Nanobody design against a Bacteroidota STAS domain protein

The target is a STAS domain-containing protein from Bacteroidota. Its site comprises an exposed β-strand, the flanking helices and nearby loops.

Target sequence: MALTITRQENTFKVEGQLNTATVSNFKTHLVLMLNCLSQITIDIDKVSKIDTSGLDAIKTLYNNAKAWNKHFAIVGEGCKDIYEELRLTSV

Starting nanobody: QVQLAETGGGLVQPGGARTLSCAASESVDEIFEAGWYRQAPGKPRELVAEIDDDGNTDYGDSLKGRFTISRDNAANTVNLQMNNLAPEDTALYYCNALLQRRSVLFLYWGQGTQVTVSS

A model of the two together, with the target as the first chain:
């Protein structure tokens, strides 16, 4: 099992690797949740690797949250890599 | 918990000017992107202006030339200067920002400030 997502209220704990093999399920699930909820928090503390496809999926969630007037937060040690991706307008 | 606060709204005469300010409720480590949006009754929320951490700006199509977004580093705010206001500018104005505090990235919206241009 390459990626697991467990929900606690509006927080989604992600465990494993975010890569081309896992990102589709991650994105589909969390885009649906973002659409249904007023806010989501993504906890990446147990994500061991995030490649470019994983970063692009998180950027998609951010763009959707902005377009849908939703609150959005990311917590965990991988936050630095996500910050760098969001600062750059393209990767 | 960090929140965004808008100030500067109120009643203004046609042709008048207003400056809106957006500030975080707590100290933040970085503001990467911020913007102003507005929503008139019965209309969707629309972009007014946005500014990124490189200083690049973008504006709603009908608003170029009258509205200016800027960062005020001394006040640690993101400001919207609005000039030559007309009744069609009447709306609830919201700010949003992508910001960081410690190991958390936030995309947050303020509660909004009303700008009313008398007809």
């Amino acid at each position: 099992m390459a990626l697991t997502i467990t929900r606690q209220e509006n927080t989604f704990k992600v465990e494993g690797q975010l890569n081309t093999a896992t990102v589709s399920n991650f994105k589909t699930h969390l885009v649906l949740m973002l659409n249904c909820l007023s806010q989501i928090t993504i906890d990446i503390d147990k994500v061991s690797k995030i490649d470019t496809s994983g970063l692009d999926a998180i950027k998609t969630l951010y763009n959707n949250a902005k377009a849908w007037n939703k609150h959005f937060a990311i917590v965990g040690e991988g936050c630095k890599d996500i910050y760098e991706e969001l600062r750059l307008t393209s990767v | 918990q960090v929140q965004l606060a808008e100030t500067g709204g109120g009643l203004v005469q046609p042709g008048g000017a207003r400056t809106l300010s957006c500030a975080a409720s707590e100290s933040v480590d970085e503001i990467f992107e911020a913007g102003w949006y507005r929503q008139a009754p019965g209309k969707p929320r629309e972009l007014v202006a946005e500014i990124d951490d490189d200083g690049n700006t973008d504006y709603g199509d009908s608003l170029k030339g009258r509205f200016t977004i800027s960062r005020d580093n001394a006040a640690n705010t993101v400001n919207l200067q609005m000039n030559n206001l007309a009744p069609e500018d009447t709306a609830l104005y919201y700010c949003n920002a992508l910001l960081q505090r410690r190991s958390v990235l936030f995309l947050y919206w303020g509660q909004g400030t009303q700008v009313t241009v008398s007809s």

All structures and effects on binding described here are computed, not measured. Numbering is sequential along each chain and follows no antibody scheme. In the starting model, the binder's CDR3 pairs with the target strand at F72 and I74, while acidic residues in CDR1 and CDR2 meet target K66 and R87. Each round applies one or more swaps to the running best, initially the starting nanobody, and is compared with it.

Round 1. The swap of L to N at CDR3 position 105 makes predicted affinity fall sharply. The leucine lies against target I74 and Y83 and forms a backbone hydrogen bond with I74, whereas the variant has no reliable pose. A polar amide probably suits this hydrophobic patch poorly. The swap is dropped.

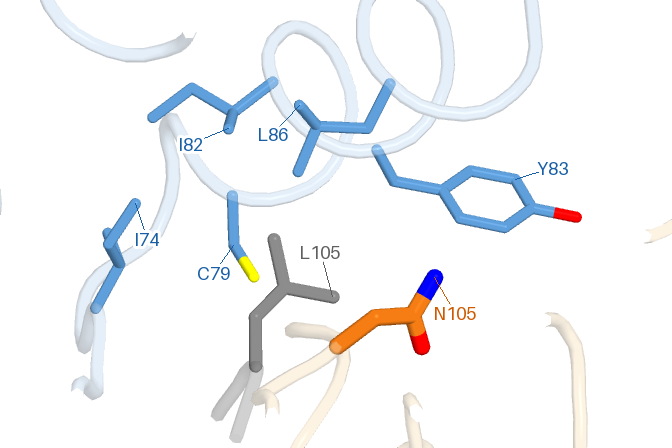
L to N at position 105, overlaid on the earlier pose near target I74, Y83 and L86, with the old side chain gray, the new one orange and target residues blue. These views use one predicted model apiece and draw its polar contacts as dashes; the text goes by what most predictions agree on, which may be fewer bonds.

Round 2. Changing E to L at position 50, Q to R at 100, V to N at 104 and L to F at 105 is predicted to be deleterious. Originally, binder E50 in CDR2 forms a salt bridge with target K66, V104 rests on target V75, and Q100 has no consistent partner. The variant cannot be placed with confidence, and no single swap can be blamed. None is kept.

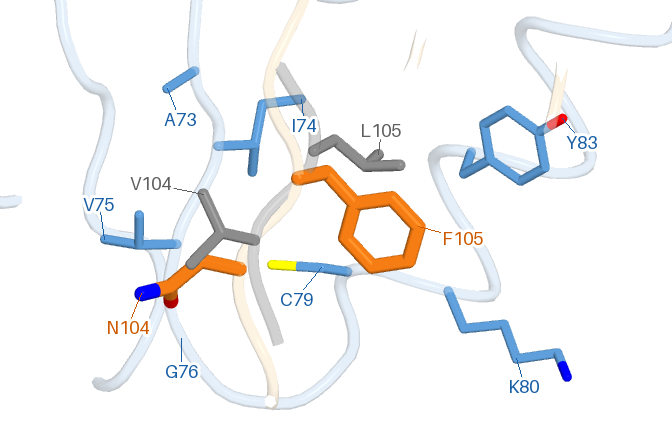
L to F at position 105 and V to N at 104, with target I74, V75 and Y83.

Round 3. With L to W at position 105, F to W at 106, L to Q at 107 and Y to L at 108, predicted affinity is much lower. These swaps rewrite the CDR3 stretch along the target strand, where binder L107 nestles among target Y62, A65, K66 and F72 and binder Y108 lies on target H71. No dependable pose emerges. Added bulk at 105 or polarity at 107 may contribute, but the set is discarded without separating them.

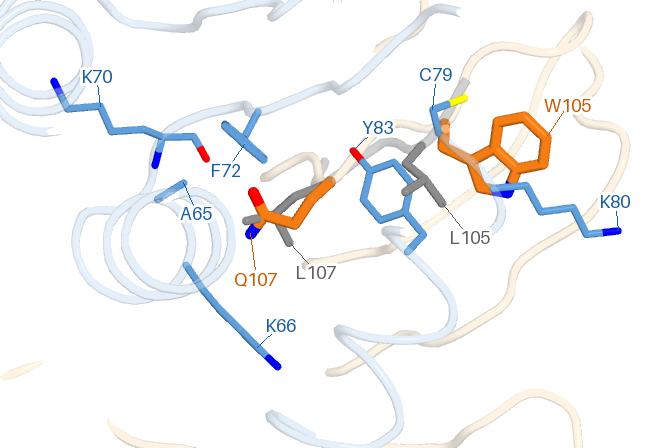
L to W at position 105 and L to Q at 107, with target A65, K66, F72 and Y83.

Round 4. V to T at CDR3 position 104 is predicted to be neutral. Both side chains touch target V75, and threonine's similar branched shape probably preserves the fit despite its hydroxyl group. The running best retains valine.

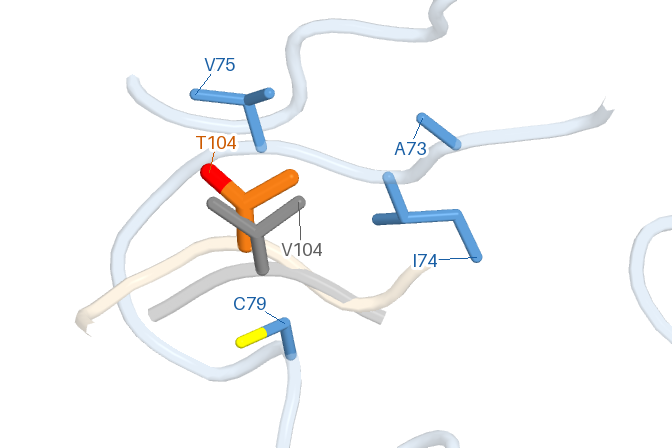
V to T at position 104, beside target A73, I74 and V75.

Round 5. After E to D at CDR2 position 50, the design ranks lower. Glutamate pairs with target K66, but the aspartate variant yields no trustworthy pose. Because the charge is unchanged, side-chain length is the likely issue. Glutamate stays.

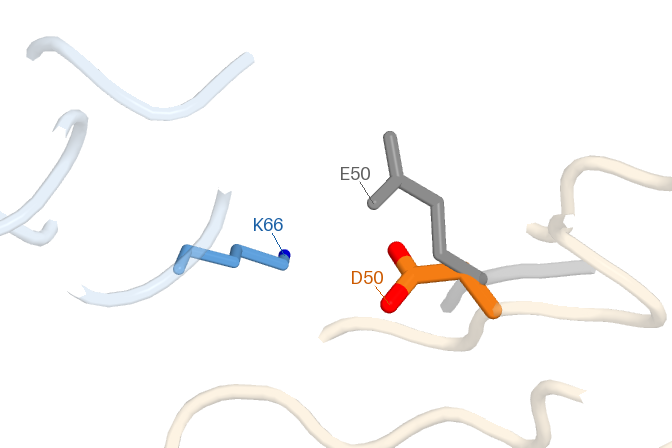
E to D at position 50, with target K66.

Round 6. With S to R at CDR3 position 103, predicted affinity rises. Arginine keeps the serine's backbone hydrogen bond to target G76, adds packing against that residue and reaches target D45 to form a salt bridge. A long, positive side chain appears to complement this acidic edge of the site. The variant becomes the running best.

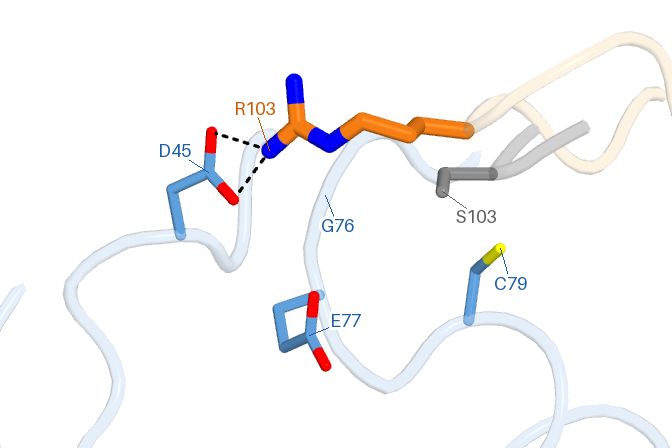
S to R at position 103, with target D45, G76 and E77.

Round 7. L to F at CDR3 position 107 is predicted to be strongly beneficial. Phenylalanine keeps the same target neighbours, Y62, A65, K66 and F72, and the backbone bond to F72, so its larger ring probably fills the pocket better. Elsewhere, binder F32 and L98 gain packing on target L86, and binder Q100 on target Y83. The gain comes despite binder D53 losing its salt bridge to target R87, and binder R103 its bonds to target D45 and G76. The swap is carried forward.

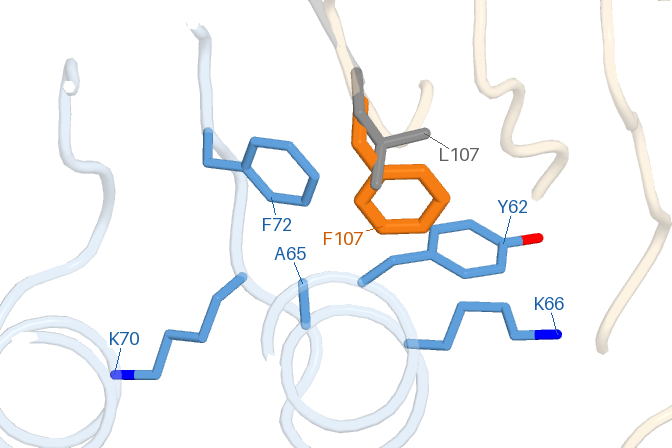
L to F at position 107, among target Y62, A65, K66 and F72.

Round 8. The swaps are D to A at position 53, D to K at 58, Q to R at 100 and L to I at 105, and predicted affinity is higher. Binder I105 keeps the backbone bond to target I74 and the packing on Y83 and L86, while its side chain trades I74 for C79 and I82. In CDR2, A53 only grazes target R87, and K58 has no regular partner. Binder R100 still lies on target Y83, but replaces a hydrogen bond to target R87 with a potentially repulsive close approach. The branched isoleucine may fit better, although no swap is isolated. All four enter the running best.

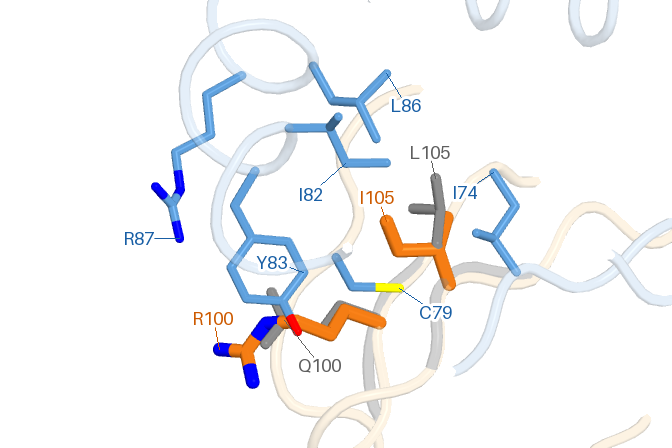
L to I at position 105 and Q to R at 100, with target C79, I82, Y83 and R87.

Round 9. On changing F to I at CDR1 position 32, the modelled interface deteriorates. Phenylalanine covers target L86 and R87, whereas isoleucine touches Y83 and L86. Binder E33 also loses its salt bridge to target K66, and binder I105 its contact with L86. The flat ring may cover this helix surface better, and it is retained.

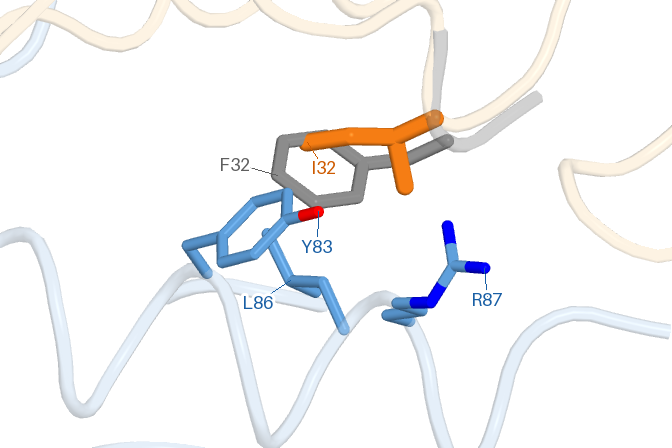
F to I at position 32, with target Y83, L86 and R87.

Round 10. F to R at CDR3 position 106 leaves predicted affinity essentially unchanged. Either residue rests on target A73. Side chains alternate direction along a strand, so this one probably points away from the pockets used by its neighbours. The swap is not adopted.

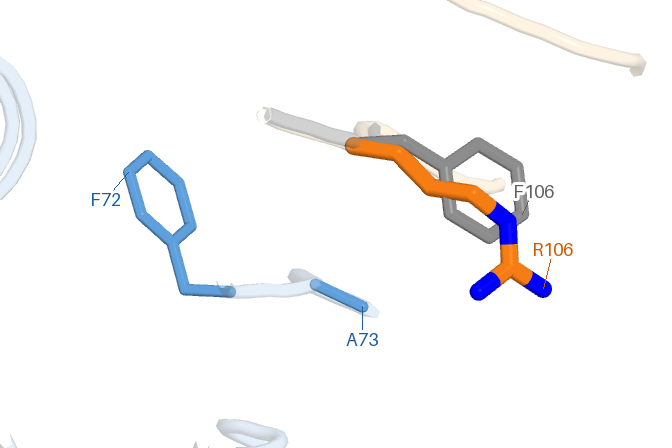
F to R at position 106, beside target F72 and A73.

Round 11. A variant with E to G at position 50, V to I at 104, F to S at 107 and Y to V at 108 ranks far lower. Its pose is too uncertain to assign contacts. Removing the carboxylate that meets target K66 and the ring beside target F72 is a plausible cause, but the swaps facing target V75 and H71 may also matter. The running best stands.

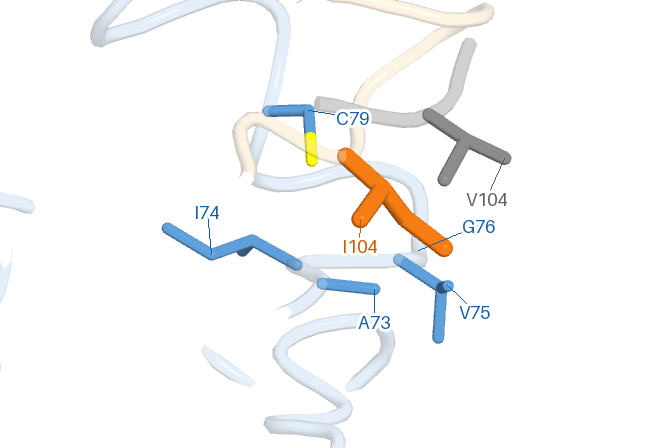
V to I at position 104, overlaid on the earlier pose near target I74, V75 and G76.

Round 12. For I to F at CDR3 position 105, predicted affinity falls steeply. The backbone bond to target I74 and the packing on Y83 and L86 survive, but contact with target C79 and I82 disappears. The ring seems unable to settle where isoleucine does, suggesting that shape matters here as well as hydrophobicity. Isoleucine is kept.

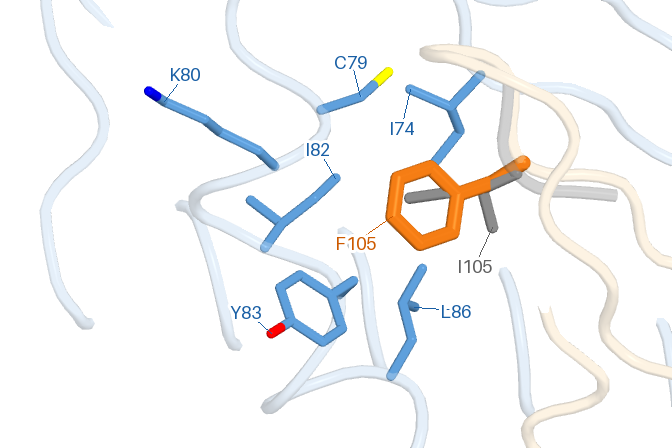
I to F at position 105, among target I74, C79, I82 and Y83.

Round 13. When E changes to N at CDR1 position 33, the modelled interface improves. Glutamate's contacts with target Y62 and K66 give way to a hydrogen bond to the backbone of target T89. Binder E30 and F32 gain contacts with target Y83, and binder R100 no longer crowds target R87. With binder E50 already pairing with K66, a neutral amide may be more useful than a second acid. This is the new running best.

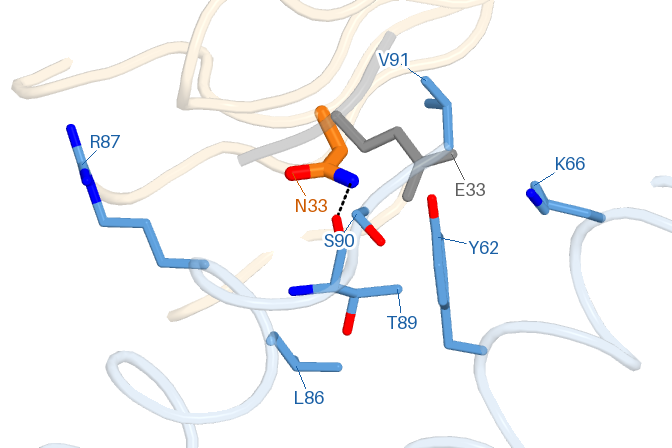
E to N at position 33, with target Y62, K66 and T89.

Round 14. L to I at CDR3 position 98 gives about the same predicted affinity. Both isomers sit against target Y62 and L86, which appear to accept either shape. Hydrogen bonds gained elsewhere, alongside lost packing between binder E50 and target V91, bring no net benefit. Leucine remains.

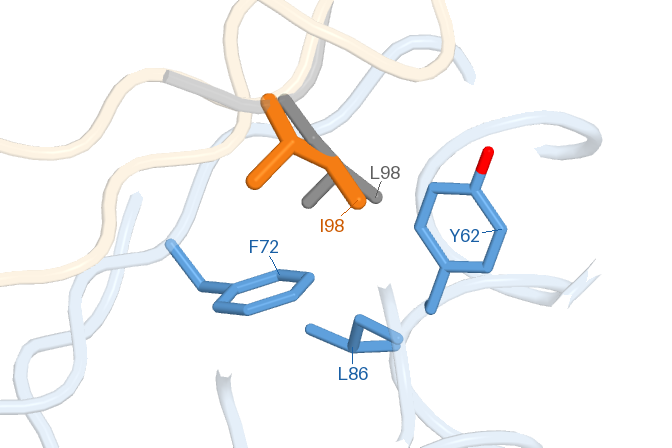
L to I at position 98, with target Y62, F72 and L86.

Round 15. Together, E to K at position 30, N to S at 33, R to W at 100 and F to M at 107 are predicted to be strongly deleterious. Binder K30 lacks glutamate's salt bridge to target R87 and hydrogen bond to target Y83. Binder S33 bonds to the backbone of target V91 instead of T89, and W100 adds contact with target C79. Binder M107 keeps the phenylalanine's partners but may fill the pocket less well. The charge reversal and the lost ring are both plausible causes, and the whole set is rejected.

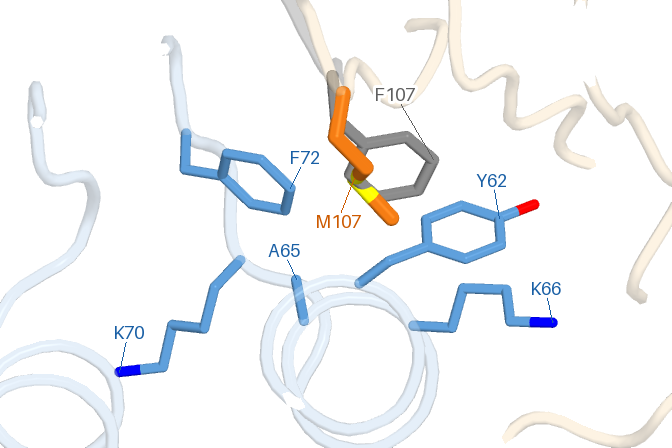
F to M at position 107, among target Y62, A65, K66 and F72.

Round 16. E to D at position 50, now on the current running best, ranks much lower. Aspartate keeps the salt bridge to target K66 but loses the packing on target V91. Binder E30 also parts from target Y83, and binder N33 from target T89. As in round 5, the shorter side chain may reach K66 only at a cost to the surrounding fit. The swap is not kept.

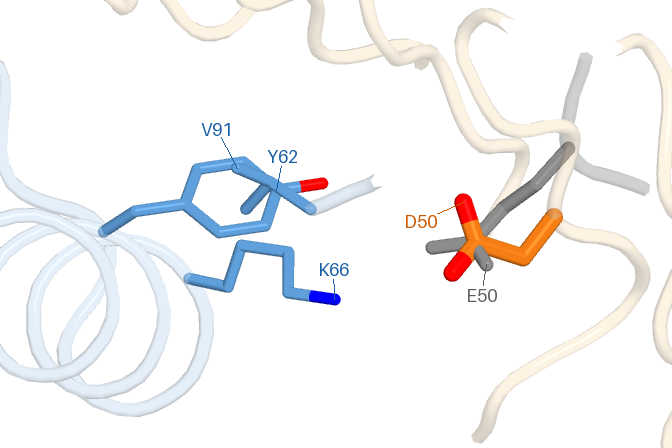
E to D at position 50, with target Y62, K66 and V91.

The best design overall comes from round 13 and carries the swaps of rounds 6, 7, 8 and 13. It ranks far above the starting nanobody, and its interface is predicted with confidence.

Final nanobody: QVQLAETGGGLVQPGGARTLSCAASESVDEIFNAGWYRQAPGKPRELVAEIDADGNTKYGDSLKGRFTISRDNAANTVNLQMNNLAPEDTALYYCNALLRRRRVIFFYWGQGTQVTVSS

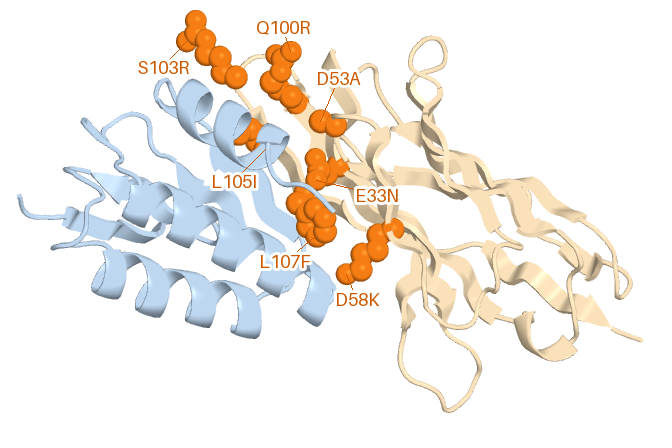
The final complex, with the target pale blue, the binder pale orange and side chains that differ from the start as orange spheres.

For this target, the predictions favor a CDR3 that pairs its backbone with target F72 and I74 and presents two differently shaped hydrophobic side chains. Binder position 107 does best with phenylalanine, among target Y62, A65, K66 and F72. Position 105 suits an aliphatic residue such as isoleucine, against target C79, I82 and Y83. Around this core, they favor phenylalanine at 32 over the target helix, asparagine at 33 near target T89, and glutamate at 50 for target K66. Arginine at 103 suits the acidic edge, pairing with target E77 in the final model. Glutamate at 30 complements target R87, although it is never tested alone. Positions 98, 104 and 106 tolerate the single swaps tried. The models argue against a polar or aromatic residue at 105, a shorter acid at 50, and giving up the rings at 32 or 107.